Substitutions in an antibody Fv designed against YkgD

The target was the transcriptional regulator YkgD from Enterobacteriaceae, possibly a single domain of it.

Target sequence: MDALSRLLMLNAPQGTIDKNCVLGSDWQLPHGAGELSVIRWHALTQGAAKLEMPTGEIFTLRPGNVVLLPQNSAHRLSHVDNESTCIVCGTLRLQHSARYFLTSLPETLFFSTG

Starting Fv, with heavy (HC) and light (LC) chains each numbered sequentially: VH: EVQLVESGGGLVQPGKSLKLSCEASGFTSTFYGDHWVRQAPGRGLESVAYISLTGSTTKYADAVKGRFTVSRDNAKNLLFLQMNILKSEDTAMYYCARGDGEIKYWGQGTMVTVSS VL: DIQMTQSPSSLPASLGDRVTINCQASQDILTLLNWYQQKPGKAPKLLIYYADNLADGVPSRFSGSGSGRDSSFTISSLESEDIGSYYCQQVLKIPYTFGPGTKLEIK

All structures and binding effects described here were computed, and none was measured.

Variant 1. The first substitution put threonine in place of HC Gly33, which only grazed target Arg76 from CDR-H1. Predicted binding was essentially unchanged, and the starting design remained the parent. Threonine made the same marginal contact, while elsewhere HC Lys59 stopped packing against target Asp26. The position appeared to have room for a small side chain but little to offer it.

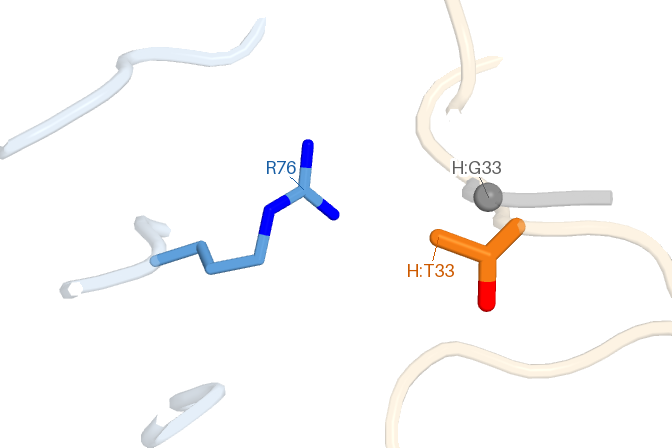
Threonine in place of HC Gly33 near target Arg76, with the old side chain in gray, the new one in orange and target residues in blue. Dashes in these pictures mark polar contacts in a single prediction; a bond that most other predictions lack is treated as absent in the text.

Variant 2. This variant had alanine in place of LC Leu92 in CDR-L3. The leucine packed against target Val22 and Trp27, and its backbone was hydrogen-bonded to that of target Gln28. The substitution was predicted to weaken binding greatly and was discarded. No reliable complex could be modelled. Alanine has the same backbone groups, so the likely loss was the close fit of leucine against the nonpolar strand residues.

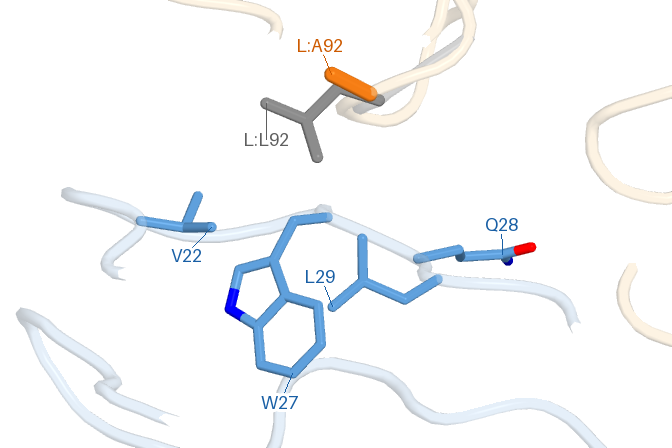
Alanine in place of LC Leu92, overlaid on the parent's pose with target Val22, Trp27, Gln28 and Leu29.

Variant 3. Tyrosine was tested in place of HC Phe31, whose ring lay against target Glu52, Met53, Pro54, Ala74 and His75. Predicted binding fell sharply, and phenylalanine was kept. The variant had no dependable binding geometry. Tyrosine differs only by a hydroxyl, which suggested a closely fitted site with no room or hydrogen-bond partner for the extra group.

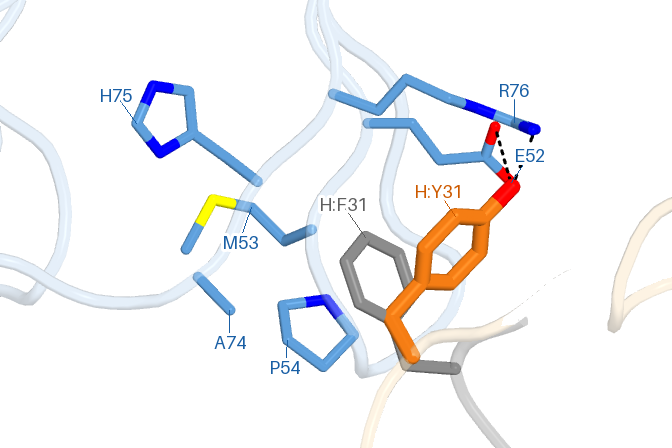
Tyrosine in place of HC Phe31, with target Glu52 to Pro54 and Ala74 to Arg76.

Variant 4. Leucine was introduced in place of HC Tyr32, a CDR-H1 residue with no persistent target contact. The computed effect on binding was negligible, so the parent stood. Leucine did not engage the target either. Although adjacent to HC Phe31, this side chain seemed to contribute little to the interface.

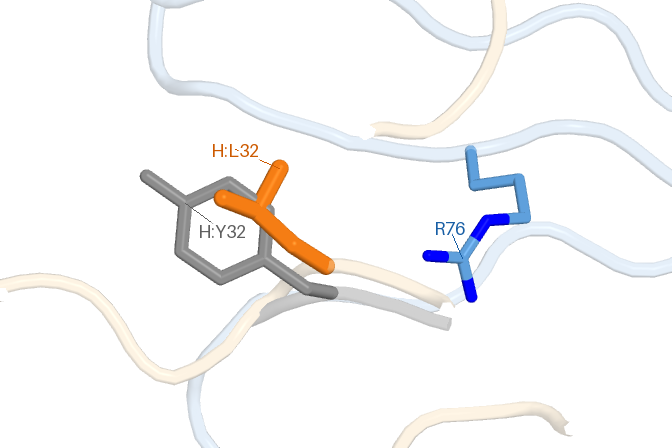
Leucine in place of HC Tyr32, shown with target Arg76.

Variant 5. Here lysine stood in place of HC Phe31, the ring that rested on target Met53, Pro54 and their neighbors. Much weaker binding was predicted, and the substitution was dropped. The Fv could not be placed on the target with confidence. A flexible, charged chain probably could not replace a flat nonpolar surface, even with target Glu52 nearby as a possible partner.

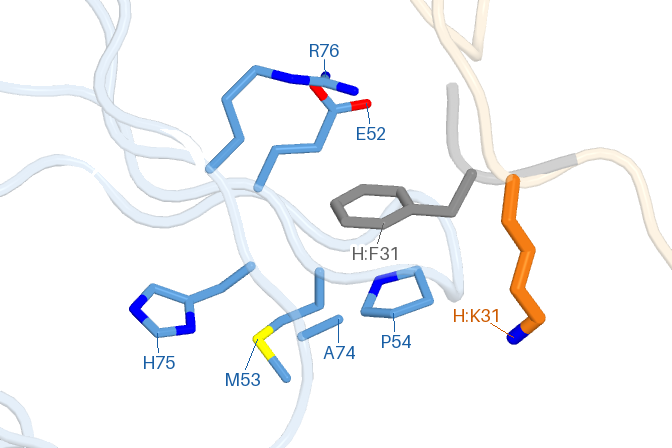
Lysine in place of HC Phe31, overlaid on the parent's pose with target Glu52 to Pro54 and Ala74 to Arg76.

Variant 6. In CDR-H2, tyrosine was put in place of HC Leu53, which made only glancing contact with target Glu52. This was predicted to strengthen binding, and the variant became the parent. The tyrosine formed a hydrogen bond to the backbone of target Met53 and packed against target Arg76. Its advantage probably came from combining a rigid ring, which can lie along an arginine side chain, with a hydroxyl able to reach the target's main chain.

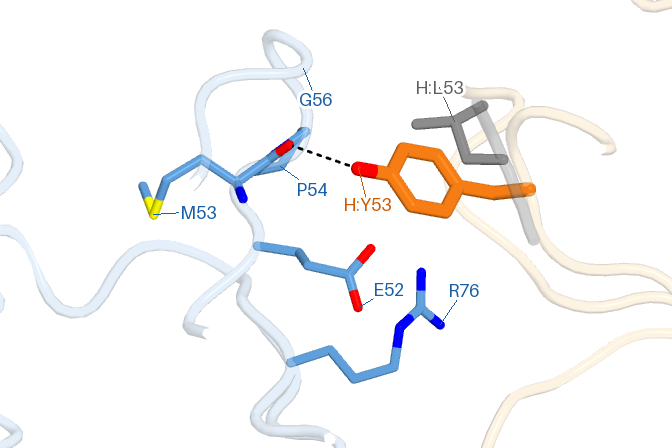
Tyrosine in place of HC Leu53, with target Glu52, Met53, Pro54, Gly56 and Arg76.

Variant 7. The next variant carried threonine in place of LC Ile94. This CDR-L3 isoleucine packed against target Asp26, and the two residues shared a backbone hydrogen bond. A large loss of binding was predicted, and the parent was retained. No convincing bound arrangement emerged. Threonine keeps the branch at the beta carbon but is shorter and more polar, so it may have lacked the packing surface needed to steady the backbone pairing.

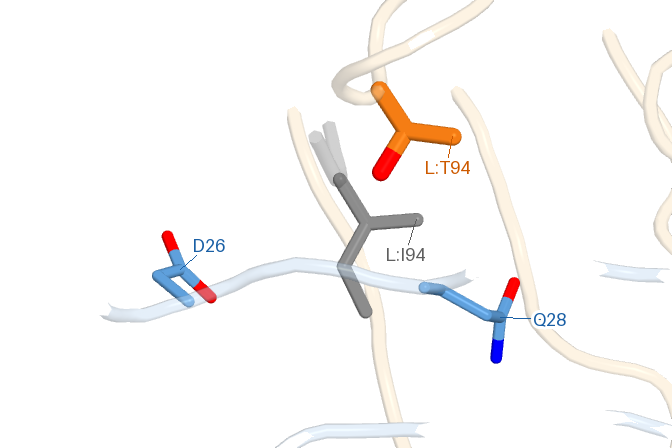
Threonine in place of LC Ile94, with target Asp26 and Gln28.

Variant 8. Valine in place of LC Ile94 altered the same contact with target Asp26 while keeping the side chain nonpolar. It was predicted to weaken binding severely and was not carried forward. The modelled placement was again unreliable. Valine is just one carbon smaller than isoleucine, so polarity alone could not account for the threonine result, and the full reach of isoleucine appeared to matter.

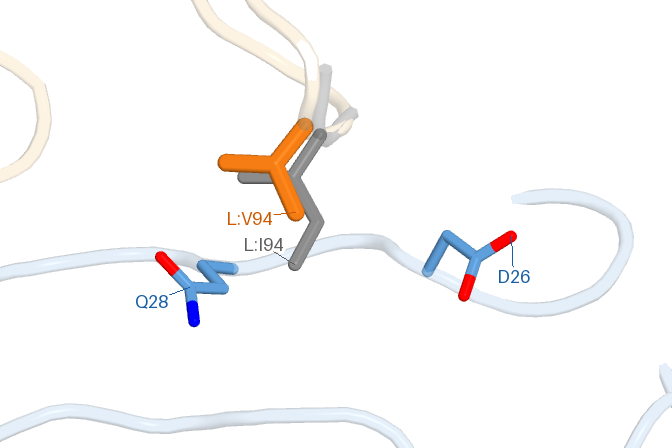
Valine in place of LC Ile94, overlaid on the parent's pose with target Asp26 and Gln28.

Variant 9. In CDR-L1, isoleucine was tried in place of LC Leu30, which rested against target Asn20. Binding was predicted to weaken, and leucine stayed. Isoleucine still packed against Asn20, so the contacts did not explain the difference. Branching closer to the backbone may have suited the loop less well.

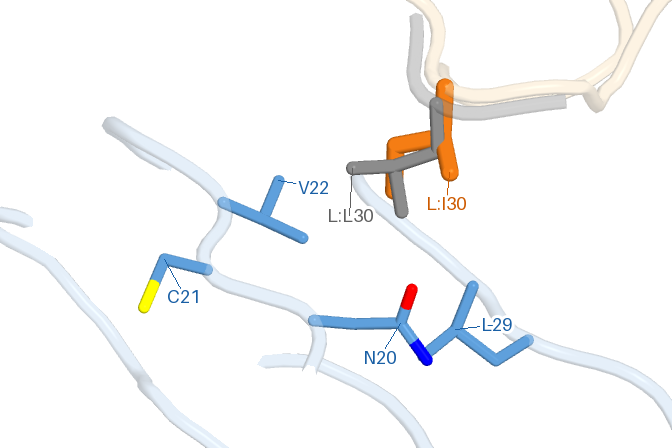
Isoleucine in place of LC Leu30, with target Asn20, Cys21, Val22 and Leu29.

Variant 10. Methionine was placed in the Fv in place of HC Phe31, which in the current parent contacted target Met53, Pro54, Ala74, His75 and Arg76. The prediction was for far weaker binding, leaving the parent unchanged. No well-defined complex was obtained. Methionine is large and nonpolar but flexible, which suggested that the site depended on the shape of the ring as well as its hydrophobicity.

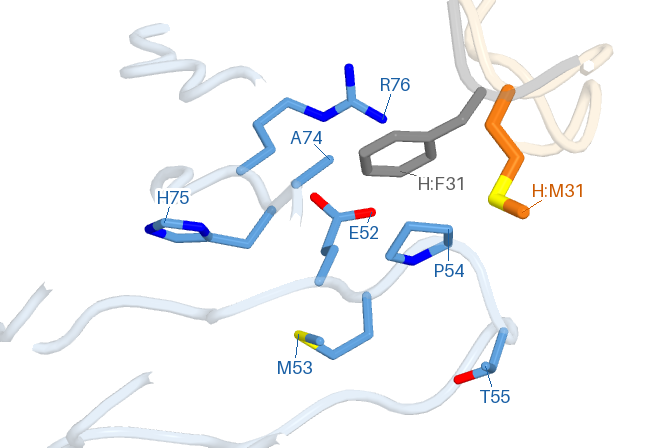
Methionine in place of HC Phe31, overlaid on the parent's pose with target Glu52 to Thr55 and Ala74 to Arg76.

Variant 11. This design had methionine in place of LC Leu92, the residue that packed on target Val22 and Trp27 and paired with the Gln28 backbone. Computed binding dropped steeply, and the variant was set aside. Its position on the target was uncertain. Taken with alanine, the result implied that nonpolar bulk was insufficient and that the forked shape of leucine fitted this surface.

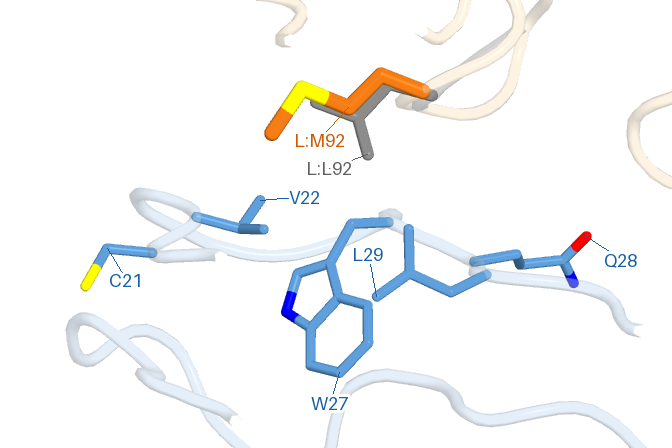
Methionine in place of LC Leu92, overlaid on the parent's pose with target Cys21, Val22 and Trp27 to Leu29.

Variant 12. Phenylalanine was introduced in place of LC Lys93, which packed against target Asp26 and Trp27 and hydrogen-bonded to the backbone of target Leu23. Stronger binding was predicted, and this variant became the parent, with HC Tyr53 retained. The ring gave up the Leu23 and Asp26 contacts and packed on target Val22 and Trp27. Elsewhere, LC Leu92 gained contact with target Leu29, and HC Tyr53 with target Glu52. Covering more of the nonpolar patch probably outweighed the lost hydrogen bond.

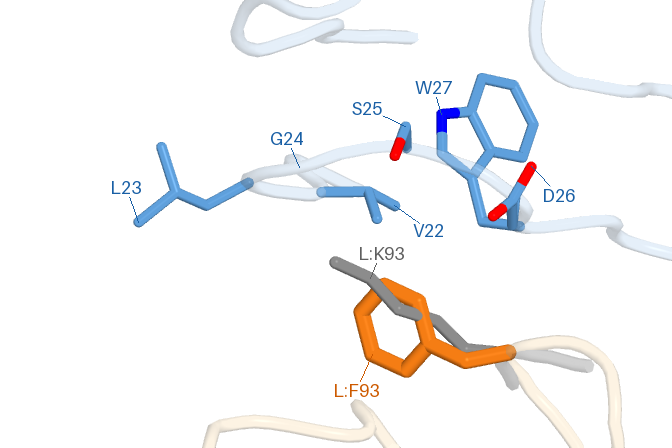
Phenylalanine in place of LC Lys93, with target Val22 to Trp27.

Variant 13. Isoleucine was tested in place of HC Phe31, which still spanned target Met53, Pro54 and Ala74 to Arg76. The substitution was predicted to weaken binding greatly and was not adopted. Isoleucine packed only against Pro54, while its backbone formed a hydrogen bond to Arg76. The compact, branched side chain apparently could not bridge the two target segments as the ring had.

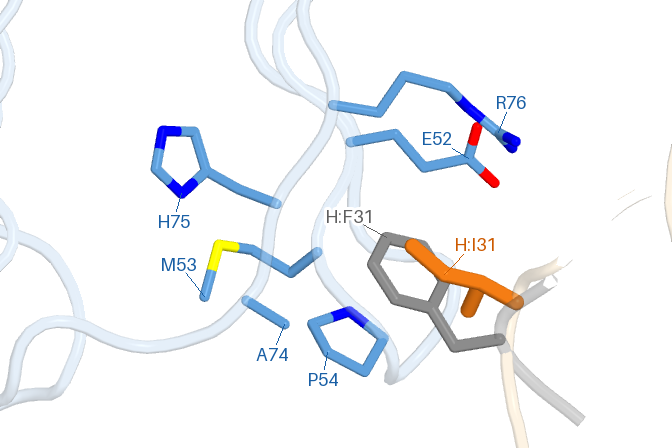
Isoleucine in place of HC Phe31, with target Glu52 to Pro54 and Ala74 to Arg76.

Variant 14. Lysine was put in place of HC Tyr53, which packed against target Glu52 and Arg76 and hydrogen-bonded to the target Met53 backbone. Predicted binding declined sharply, so tyrosine was kept. The variant yielded no trustworthy complex. Lysine might have paired with Glu52, but it removed the ring and brought a positive charge near Arg76. Repulsion could explain why the predicted loss was so large at a position where leucine had been tolerated.

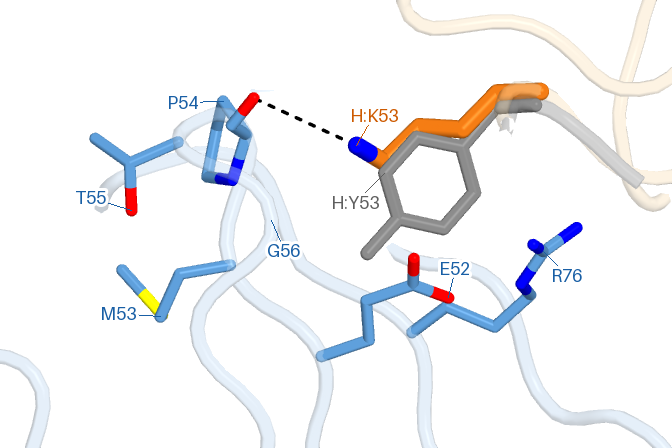
Lysine in place of HC Tyr53, with target Glu52 to Gly56 and Arg76.

Variant 15. This variant carried isoleucine in place of HC Tyr50, a CDR-H2 residue hydrogen-bonded to target Gln28. It was predicted to weaken binding, and the parent was retained. Isoleucine made no lasting target contact, probably because it is shorter and has no polar group to offer the glutamine.

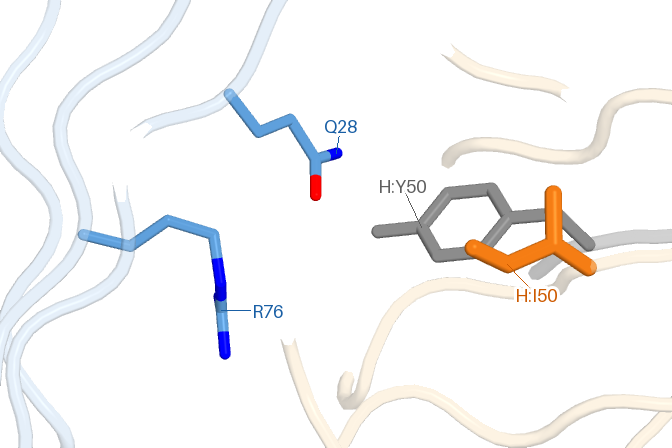
Isoleucine in place of HC Tyr50, with target Gln28 and Arg76.

The best design overall was variant 12, with tyrosine in place of HC Leu53 and phenylalanine in place of LC Lys93. It was predicted to bind far more strongly than the starting design, although its interface was modelled with only moderate confidence.

Final sequence: VH: EVQLVESGGGLVQPGKSLKLSCEASGFTSTFYGDHWVRQAPGRGLESVAYISYTGSTTKYADAVKGRFTVSRDNAKNLLFLQMNILKSEDTAMYYCARGDGEIKYWGQGTMVTVSS VL: DIQMTQSPSSLPASLGDRVTINCQASQDILTLLNWYQQKPGKAPKLLIYYADNLADGVPSRFSGSGSGRDSSFTISSLESEDIGSYYCQQVLFIPYTFGPGTKLEIK

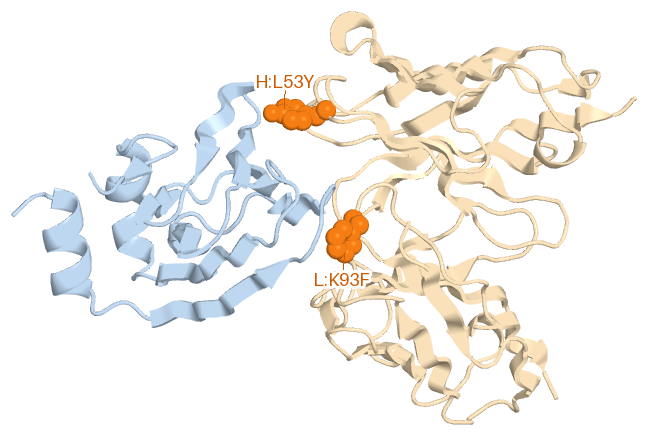
The final complex, with the target in pale blue, the Fv in pale orange and the side chains that differ from the start as orange spheres.

The predictions favored close fits to two regions of YkgD. Along target Val22 to Leu29, they favored LC Leu92 and Phe93 over the nonpolar Val22 and Trp27 patch and a full-length isoleucine at LC 94, with the backbones of LC 92 and 94 paired to target Gln28 and Asp26. HC Tyr50 supplied a hydrogen bond to target Gln28, and leucine was preferred to isoleucine at LC 30 beside target Asn20. Around target Glu52 to Pro54 and Ala74 to Arg76, they favored a plain phenyl ring at HC 31 and a hydrogen-bonding aromatic residue at HC 53. Salt bridges from HC Lys59 to target Asp26 and from HC Asp100 to target Arg76 were also modelled, but neither was tested by substitution.

The substitutions at HC 32 and 33 made little predicted difference. The changes to avoid, on these predictions, were lysine at HC 53, loss of the hydrogen-bonding side chain at HC 50, and even conservative replacements of HC Phe31, LC Leu92 or LC Ile94, where side-chain shape appeared to matter as much as nonpolar character.